Side-chain replacements in a minibinder against a CheW-like domain

The surface this binder covers is a patchwork of strands, loops and a short stretch of helix, with hydrophobic side chains lying among asparagines and histidines. It belongs to a CheW-like domain-containing protein from Gammaproteobacteria.

Target sequence: MQTYPFKTGAFPDADIPILPQPETAEETRVESVFAIRIGSQGFLVPADKHCEVLDKIAVNKLPNVHSWISGILNVRGNLVPVFDLHIVLEESLAHHGKRKLFAIGRGHEAMALWIDGFPEIKDRATLSPLHELPALPQTLQDFAVCGYRQDGQLWLDIIFNDLFLALGQHHHATEGMAT

Starting minibinder, 63 residues: PSFWKVRVEVKRDPEDPSRRYLRIIFEGERTPIIFTADAPPDEKEAEREAEEHKELIEEILAD

A model of the two together, with the target as the first chain:
Amino acid sequence: MQTYPFKTGAFPDADIPILPQPETAEETRVESVFAIRIGSQGFLVPADKHCEVLDKIAVNKLPNVHSWISGILNVRGNLVPVFDLHIVLEESLAHHGKRKLFAIGRGHEAMALWIDGFPEIKDRATLSPLHELPALPQTLQDFAVCGYRQDGQLWLDIIFNDLFLALGQHHHATEGMAT
Amino acid sequence: PSFWKVRVEVKRDPEDPSRRYLRIIFEGERTPIIFTADAPPDEKEAEREAEEHKELIEEILAD
């Protein structure tokens, strides 16, 4: 059995019979998603987006910004904003060891998030789709597209770009908070 | 050069006009990304902090 270097024990069971005249064929494709955790919340990112865990990159802090803005990265002249949604969601620090910096997108469209642990790869078909989203934190209500459940965990599909744009535009109303 | 241009504006808090804040605006080819930062209530001090933020960000982006 060949193994790929990526941590993906969840390859689909796409059994393609070996025919007398075969070409190499993996015909069934799993609809894969990255599953990331931020506190008690689970999020899904389509696997066809460019995603990676960033290591050994220092985040440049900005003075006096909202606490959920960790800073920015300069990647060859490209700005990559870094956000900490733990603060936005008021997740009080369910730290499971080291947090990871997870980048979504390419080039000038990239953004990064602090996540808990490593991303997992899931087959979307193993998740139970929800007909109706449950009550969500107010900050997520308008940006959650759909949800799934697996083993008691809620997994949300969120439009992160829209969320962060909206959070930037609602910034100054939070006098009673640390931002 | 970079797609991003940075400007920093001093604004009055709409709910408390005696207070000020900074709008840090990253302009590119798409909808701008806007962050906010606390600012002193004094106009001259707030303008100085705005310039300091801009200079810091420009140094970060120049690397």

The binder meets this surface mainly through its third strand and its helix. All structures and binding changes here are computed predictions, and none is measured. Each candidate is made from the current lead, the best design so far, and compared with it.

1. F35, on the binder's third strand, rests against target L62, I69, P81 and F83. Does F35M compromise predicted recognition of the target? No, recognition is essentially unaffected, and the starting design remains the current lead. Methionine keeps those partners and adds target I72. The binder also shifts, gaining strand contacts but losing helix contacts with target L62 and P63, and bringing its E29 near the like-charged target E109. The gains and losses may cancel.

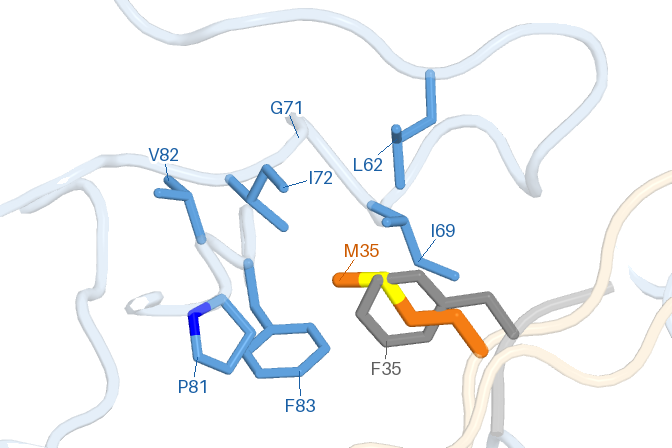
F35M among target L62, I69, I72, P81 and F83, with the old side chain gray, the new one orange and target residues blue. Dashes in these pictures mark polar contacts in a single prediction; only those that persist from model to model count as bonds in the text.

2. On the same strand, I34 grazes target G168, and A37 lies against target N64 and V65. Is the I34F/A37L candidate expected to bind worse? Yes, worse, and it is set aside. It cannot be placed reliably on the target. Added bulk may crowd the strand, but either replacement could be responsible.

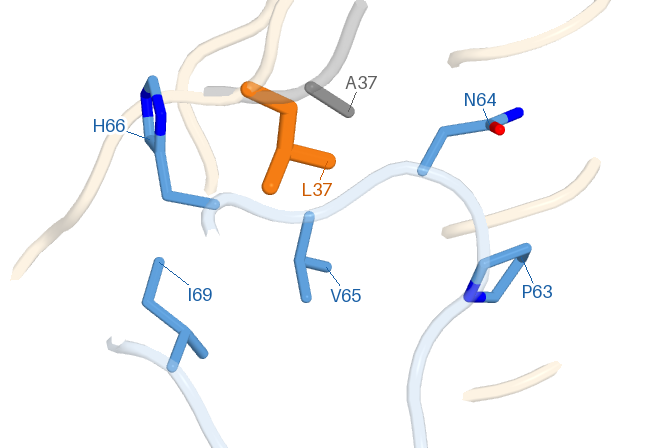
A37L beside target P63, N64, V65, H66 and I69.

3. E15, in a binder loop, only brushes target A173. Is E15K positive, negative or null for predicted affinity? Null, most likely, so E15 stays. Lysine finds no lasting partner, which suggests that the position is too peripheral for a charge reversal to matter.

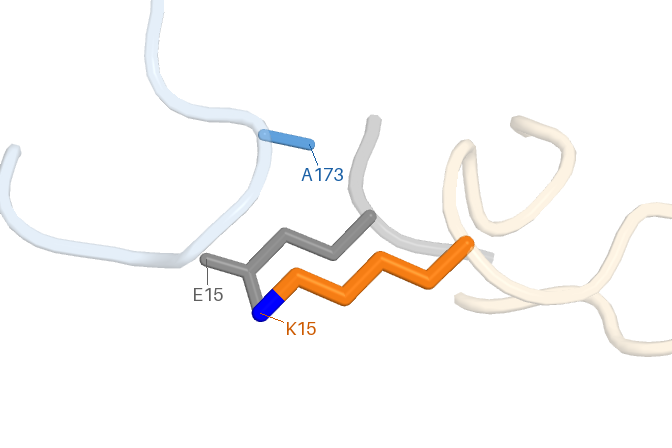
E15K near target A173.

4. The binder's loop residue S2 skims target G77, while L56 on its helix leans on target P63. Would S2A/L56Q hurt how the binder sticks? Yes, it is predicted to hurt, and neither replacement is kept. No dependable bound arrangement emerges. Putting a polar amide against the proline ring is a plausible cause, though its effect cannot be separated from that of S2A.

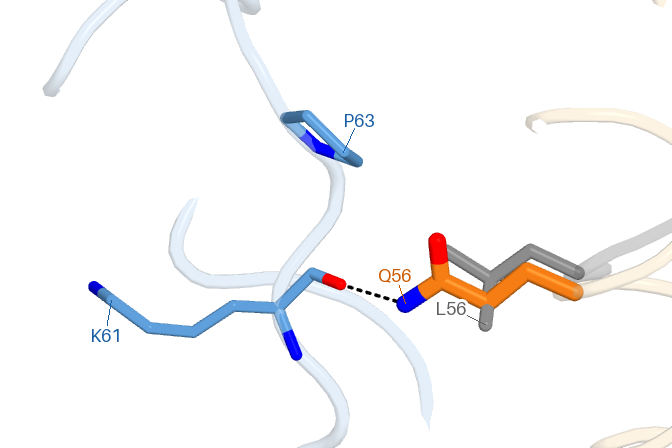
L56Q beside target K61 and P63.

5. Binder F35 sits among the hydrophobic target residues L62, I69, P81 and F83. How does predicted binding shift, if at all, with F35Y? It shifts downward, and the current lead stands. The complex is too uncertain for contacts to be read. Since methionine is tolerated here, the likely difficulty is tyrosine's hydroxyl, which lengthens a rigid ring and needs a hydrogen-bond partner in oily surroundings.

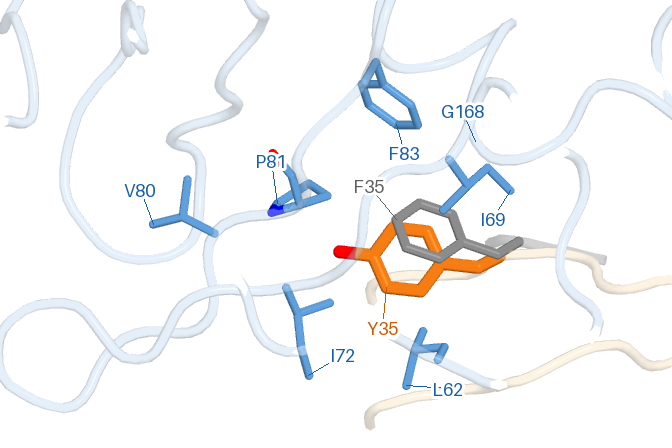
F35Y with target L62, I69, I72, P81 and F83.

6. R30, in a binder loop, lies against target E109 and forms a salt bridge with it. Does R30S compromise recognition? No, modelled recognition is about the same, and R30 stays. Serine makes no persistent contact, and binder L56 slips off target P63. The salt bridge appears to contribute little, as is common when water competes for both charges.

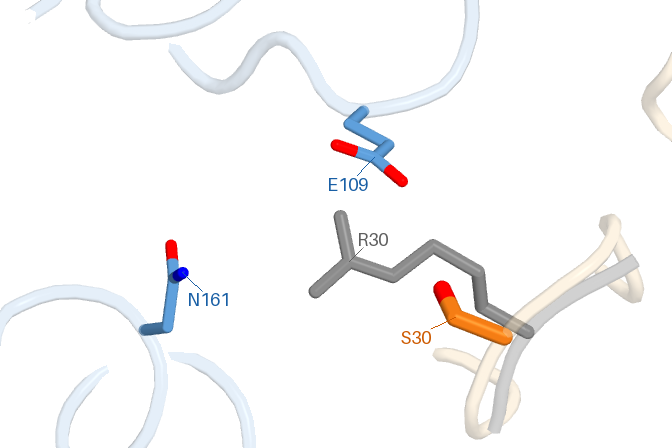
R30S near target E109 and N161.

7. T36, on the binder's third strand, hydrogen-bonds to target H66 and touches target H171. Is the T36D candidate going to bind worse? No, it is predicted to bind far better, and it becomes the current lead. D36 forms a backbone-to-backbone hydrogen bond with target G168 and rests against target Q169, while binder Y21 and T31 lose their contacts with target H172 and L165, respectively. Any side-chain role in a backbone bond is indirect, so the inference is that aspartate lets the strand settle more favorably against the target's helix.

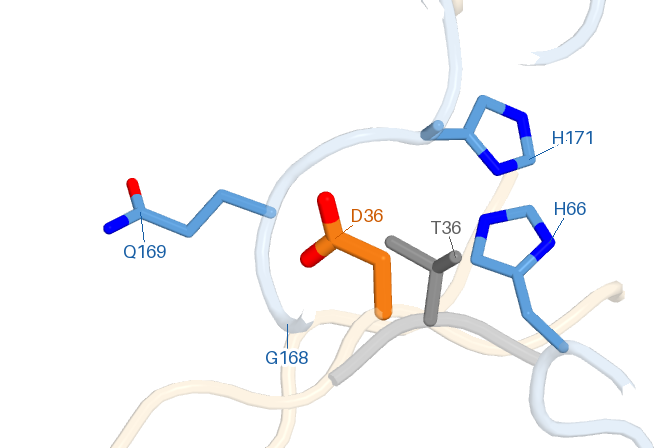
T36D with target H66, G168, Q169 and H171.

8. In the current lead, F35 contacts target L62, I69, I72, P81 and F83. Should F35I rate as positive, negative or null for computed affinity? Positive, most likely, and it is carried forward with T36D. Isoleucine nestles against target L62, V65 and I69, and binder I57 now reaches target I72. A branched, strand-favoring side chain may fit the patch more neatly than a ring, even though it gives up some of the ring's partners.

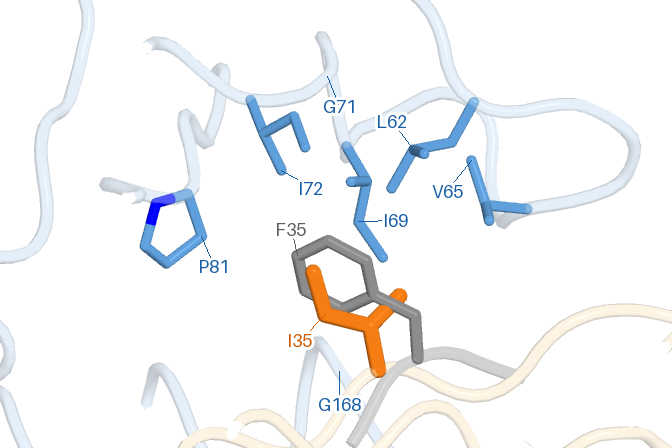
F35I among target L62, V65, I69, I72 and P81.

9. L56 on the binder's helix covers target P63. Would L56E hurt the binder's hold? Yes, it is predicted to hurt badly, so leucine stays. Glutamate scarcely reaches the proline, and binder L61 loses its backbone hydrogen bond to target N74. A charged group is probably a poor cover for the nonpolar ring, loosening this part of the helix. That reading also fits S2A/L56Q.

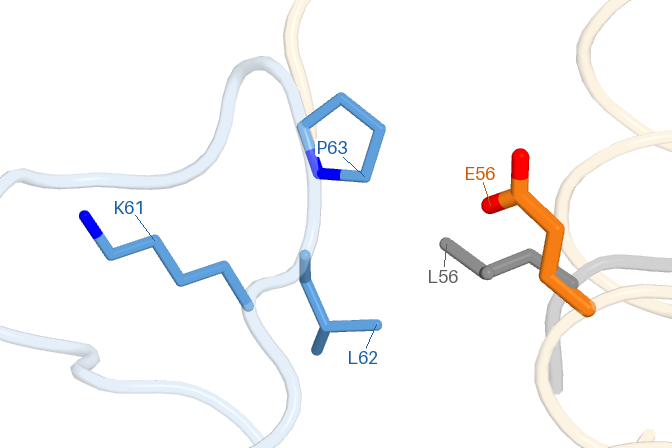
L56E beside target K61, L62 and P63.

10. In the current lead, D36 shares a backbone hydrogen bond with target G168, touches target Q169 and H170, and bonds to the H170 backbone. Which way, if any, does modelled binding move with D36Y? It moves sharply downward, and D36 is retained. Tyrosine lies against target G168, Q169 and H172 without those hydrogen bonds, and binder E29 approaches the negative target E109. Bulk apparently cannot substitute for the bonding that aspartate supports.

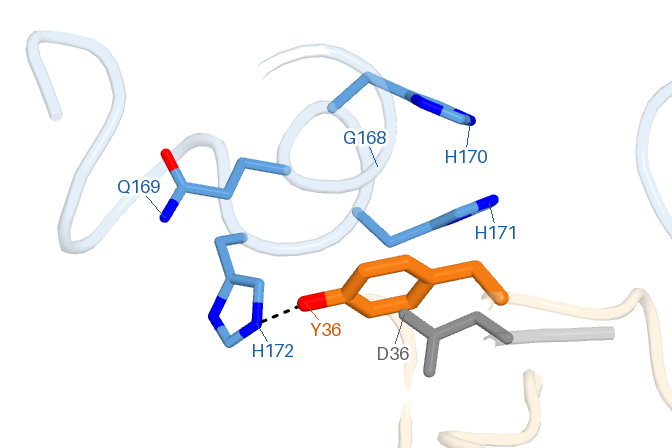
D36Y with target G168, Q169, H170, H171 and H172.

11. F26, on the binder's second strand, contacts target I72 and L79, while its terminal D63 just brushes target N74. Does F26L/D63Q compromise recognition? No, predicted recognition improves, and both replacements join the current lead. L26 keeps target L79, and Q63 hydrogen-bonds to target N60. Binder W4 gains a hydrogen bond to the backbone of target G77, and target I72 now meets binder I35 instead of positions 26 and 60. The benefit could come from repacking, from the new polar contacts or from both, so neither replacement earns the credit alone.

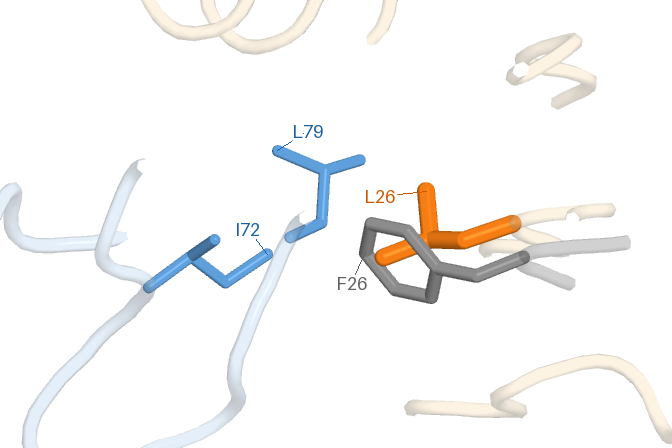
F26L beside target I72 and L79.

12. D38, on the binder's third strand, pairs its backbone with that of target N64. Is the D38E candidate expected to bind worse? No, about equally, and D38 stays. Glutamate preserves the same hydrogen bond, presumably because a main-chain contact is little affected by a slightly longer side chain.

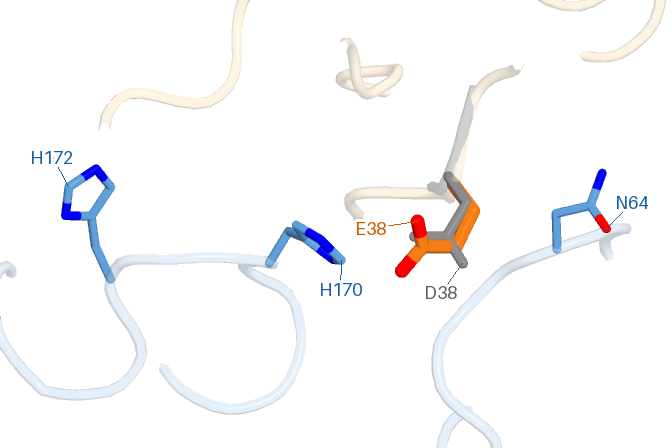
D38E with target N64, H170 and H172.

13. E49, on the binder's helix, makes only glancing contact with target N64. Is E49A positive, negative or null for predicted affinity? Null, most likely, leaving the current lead unchanged. Alanine has no consistent target contact, and there seems to be little here to lose.

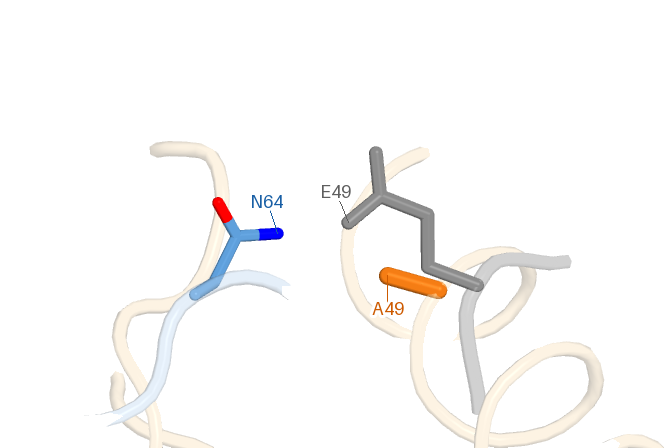
E49A near target N64.

14. H53, a turn further along the binder's helix, touches target P63 and hydrogen-bonds to its backbone. Would H53D hurt how the binder sticks? No, the prediction shows no real effect, and H53 stays. Aspartate still touches the proline but lacks the hydrogen bond, suggesting that this bond is dispensable.

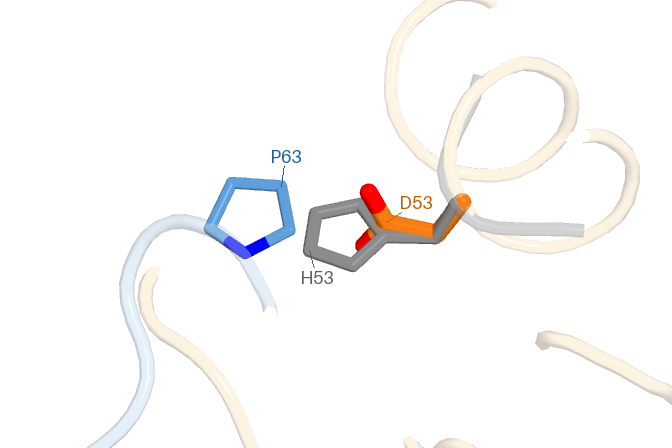
H53D beside target P63.

15. I60, on the binder's helix, rests against target N60 and bonds through its backbone to target N74. How does computed binding shift, if at all, with I60K? It shifts far downward, and the replacement is dropped. Lysine keeps those contacts and even adds a hydrogen bond to target N60. However, binder W4 loses its hydrogen bonds to target G77 and N78, and binder I35 loses target I72. The long, charged side chain probably disturbs the wider fit by more than a local bond can repay.

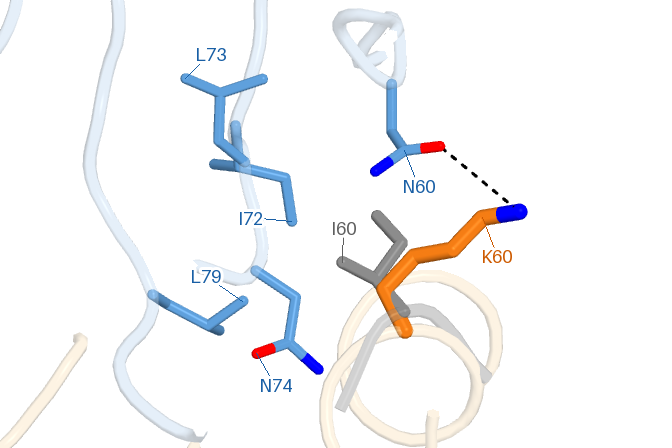
I60K with target N60, I72, L73, N74 and L79.

The best design of the series carries F26L/F35I/T36D/D63Q. It is predicted to bind far better than the start, and its interface is modelled with confidence.

Final sequence: PSFWKVRVEVKRDPEDPSRRYLRIILEGERTPIIIDADAPPDEKEAEREAEEHKELIEEILAQ

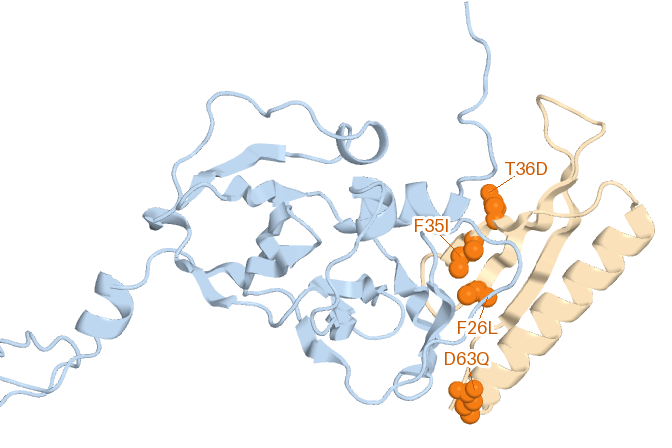
The whole final complex, with the target pale blue, the binder pale orange and side chains that differ from the start as orange spheres.

What, then, does this target want? On the binder's third strand, the predictions favor aspartate at 36, beside target G168 and Q169, and a nonpolar residue at 35, with isoleucine the best tried against the patch around target L62, V65 and I72. On the binder's helix, they favor leucine at 56 over target P63 and isoleucine at 60 beside target N60. Leucine at 26 and glutamine at 63 are favored as a pair. Binder W4 and backbone hydrogen bonds to target N64 and N74 also support the modelled interface.

The predictions tolerate the replacements tried at binder positions 15, 30, 38, 49 and 53. They argue against tyrosine at 35 or 36, glutamate at 56, lysine at 60, the S2A/L56Q pair, and enlarging 34 and 37 together. Overall, they favor compact hydrophobic side chains on the target's nonpolar patches, arranged so that the backbone hydrogen bonds around them stay intact.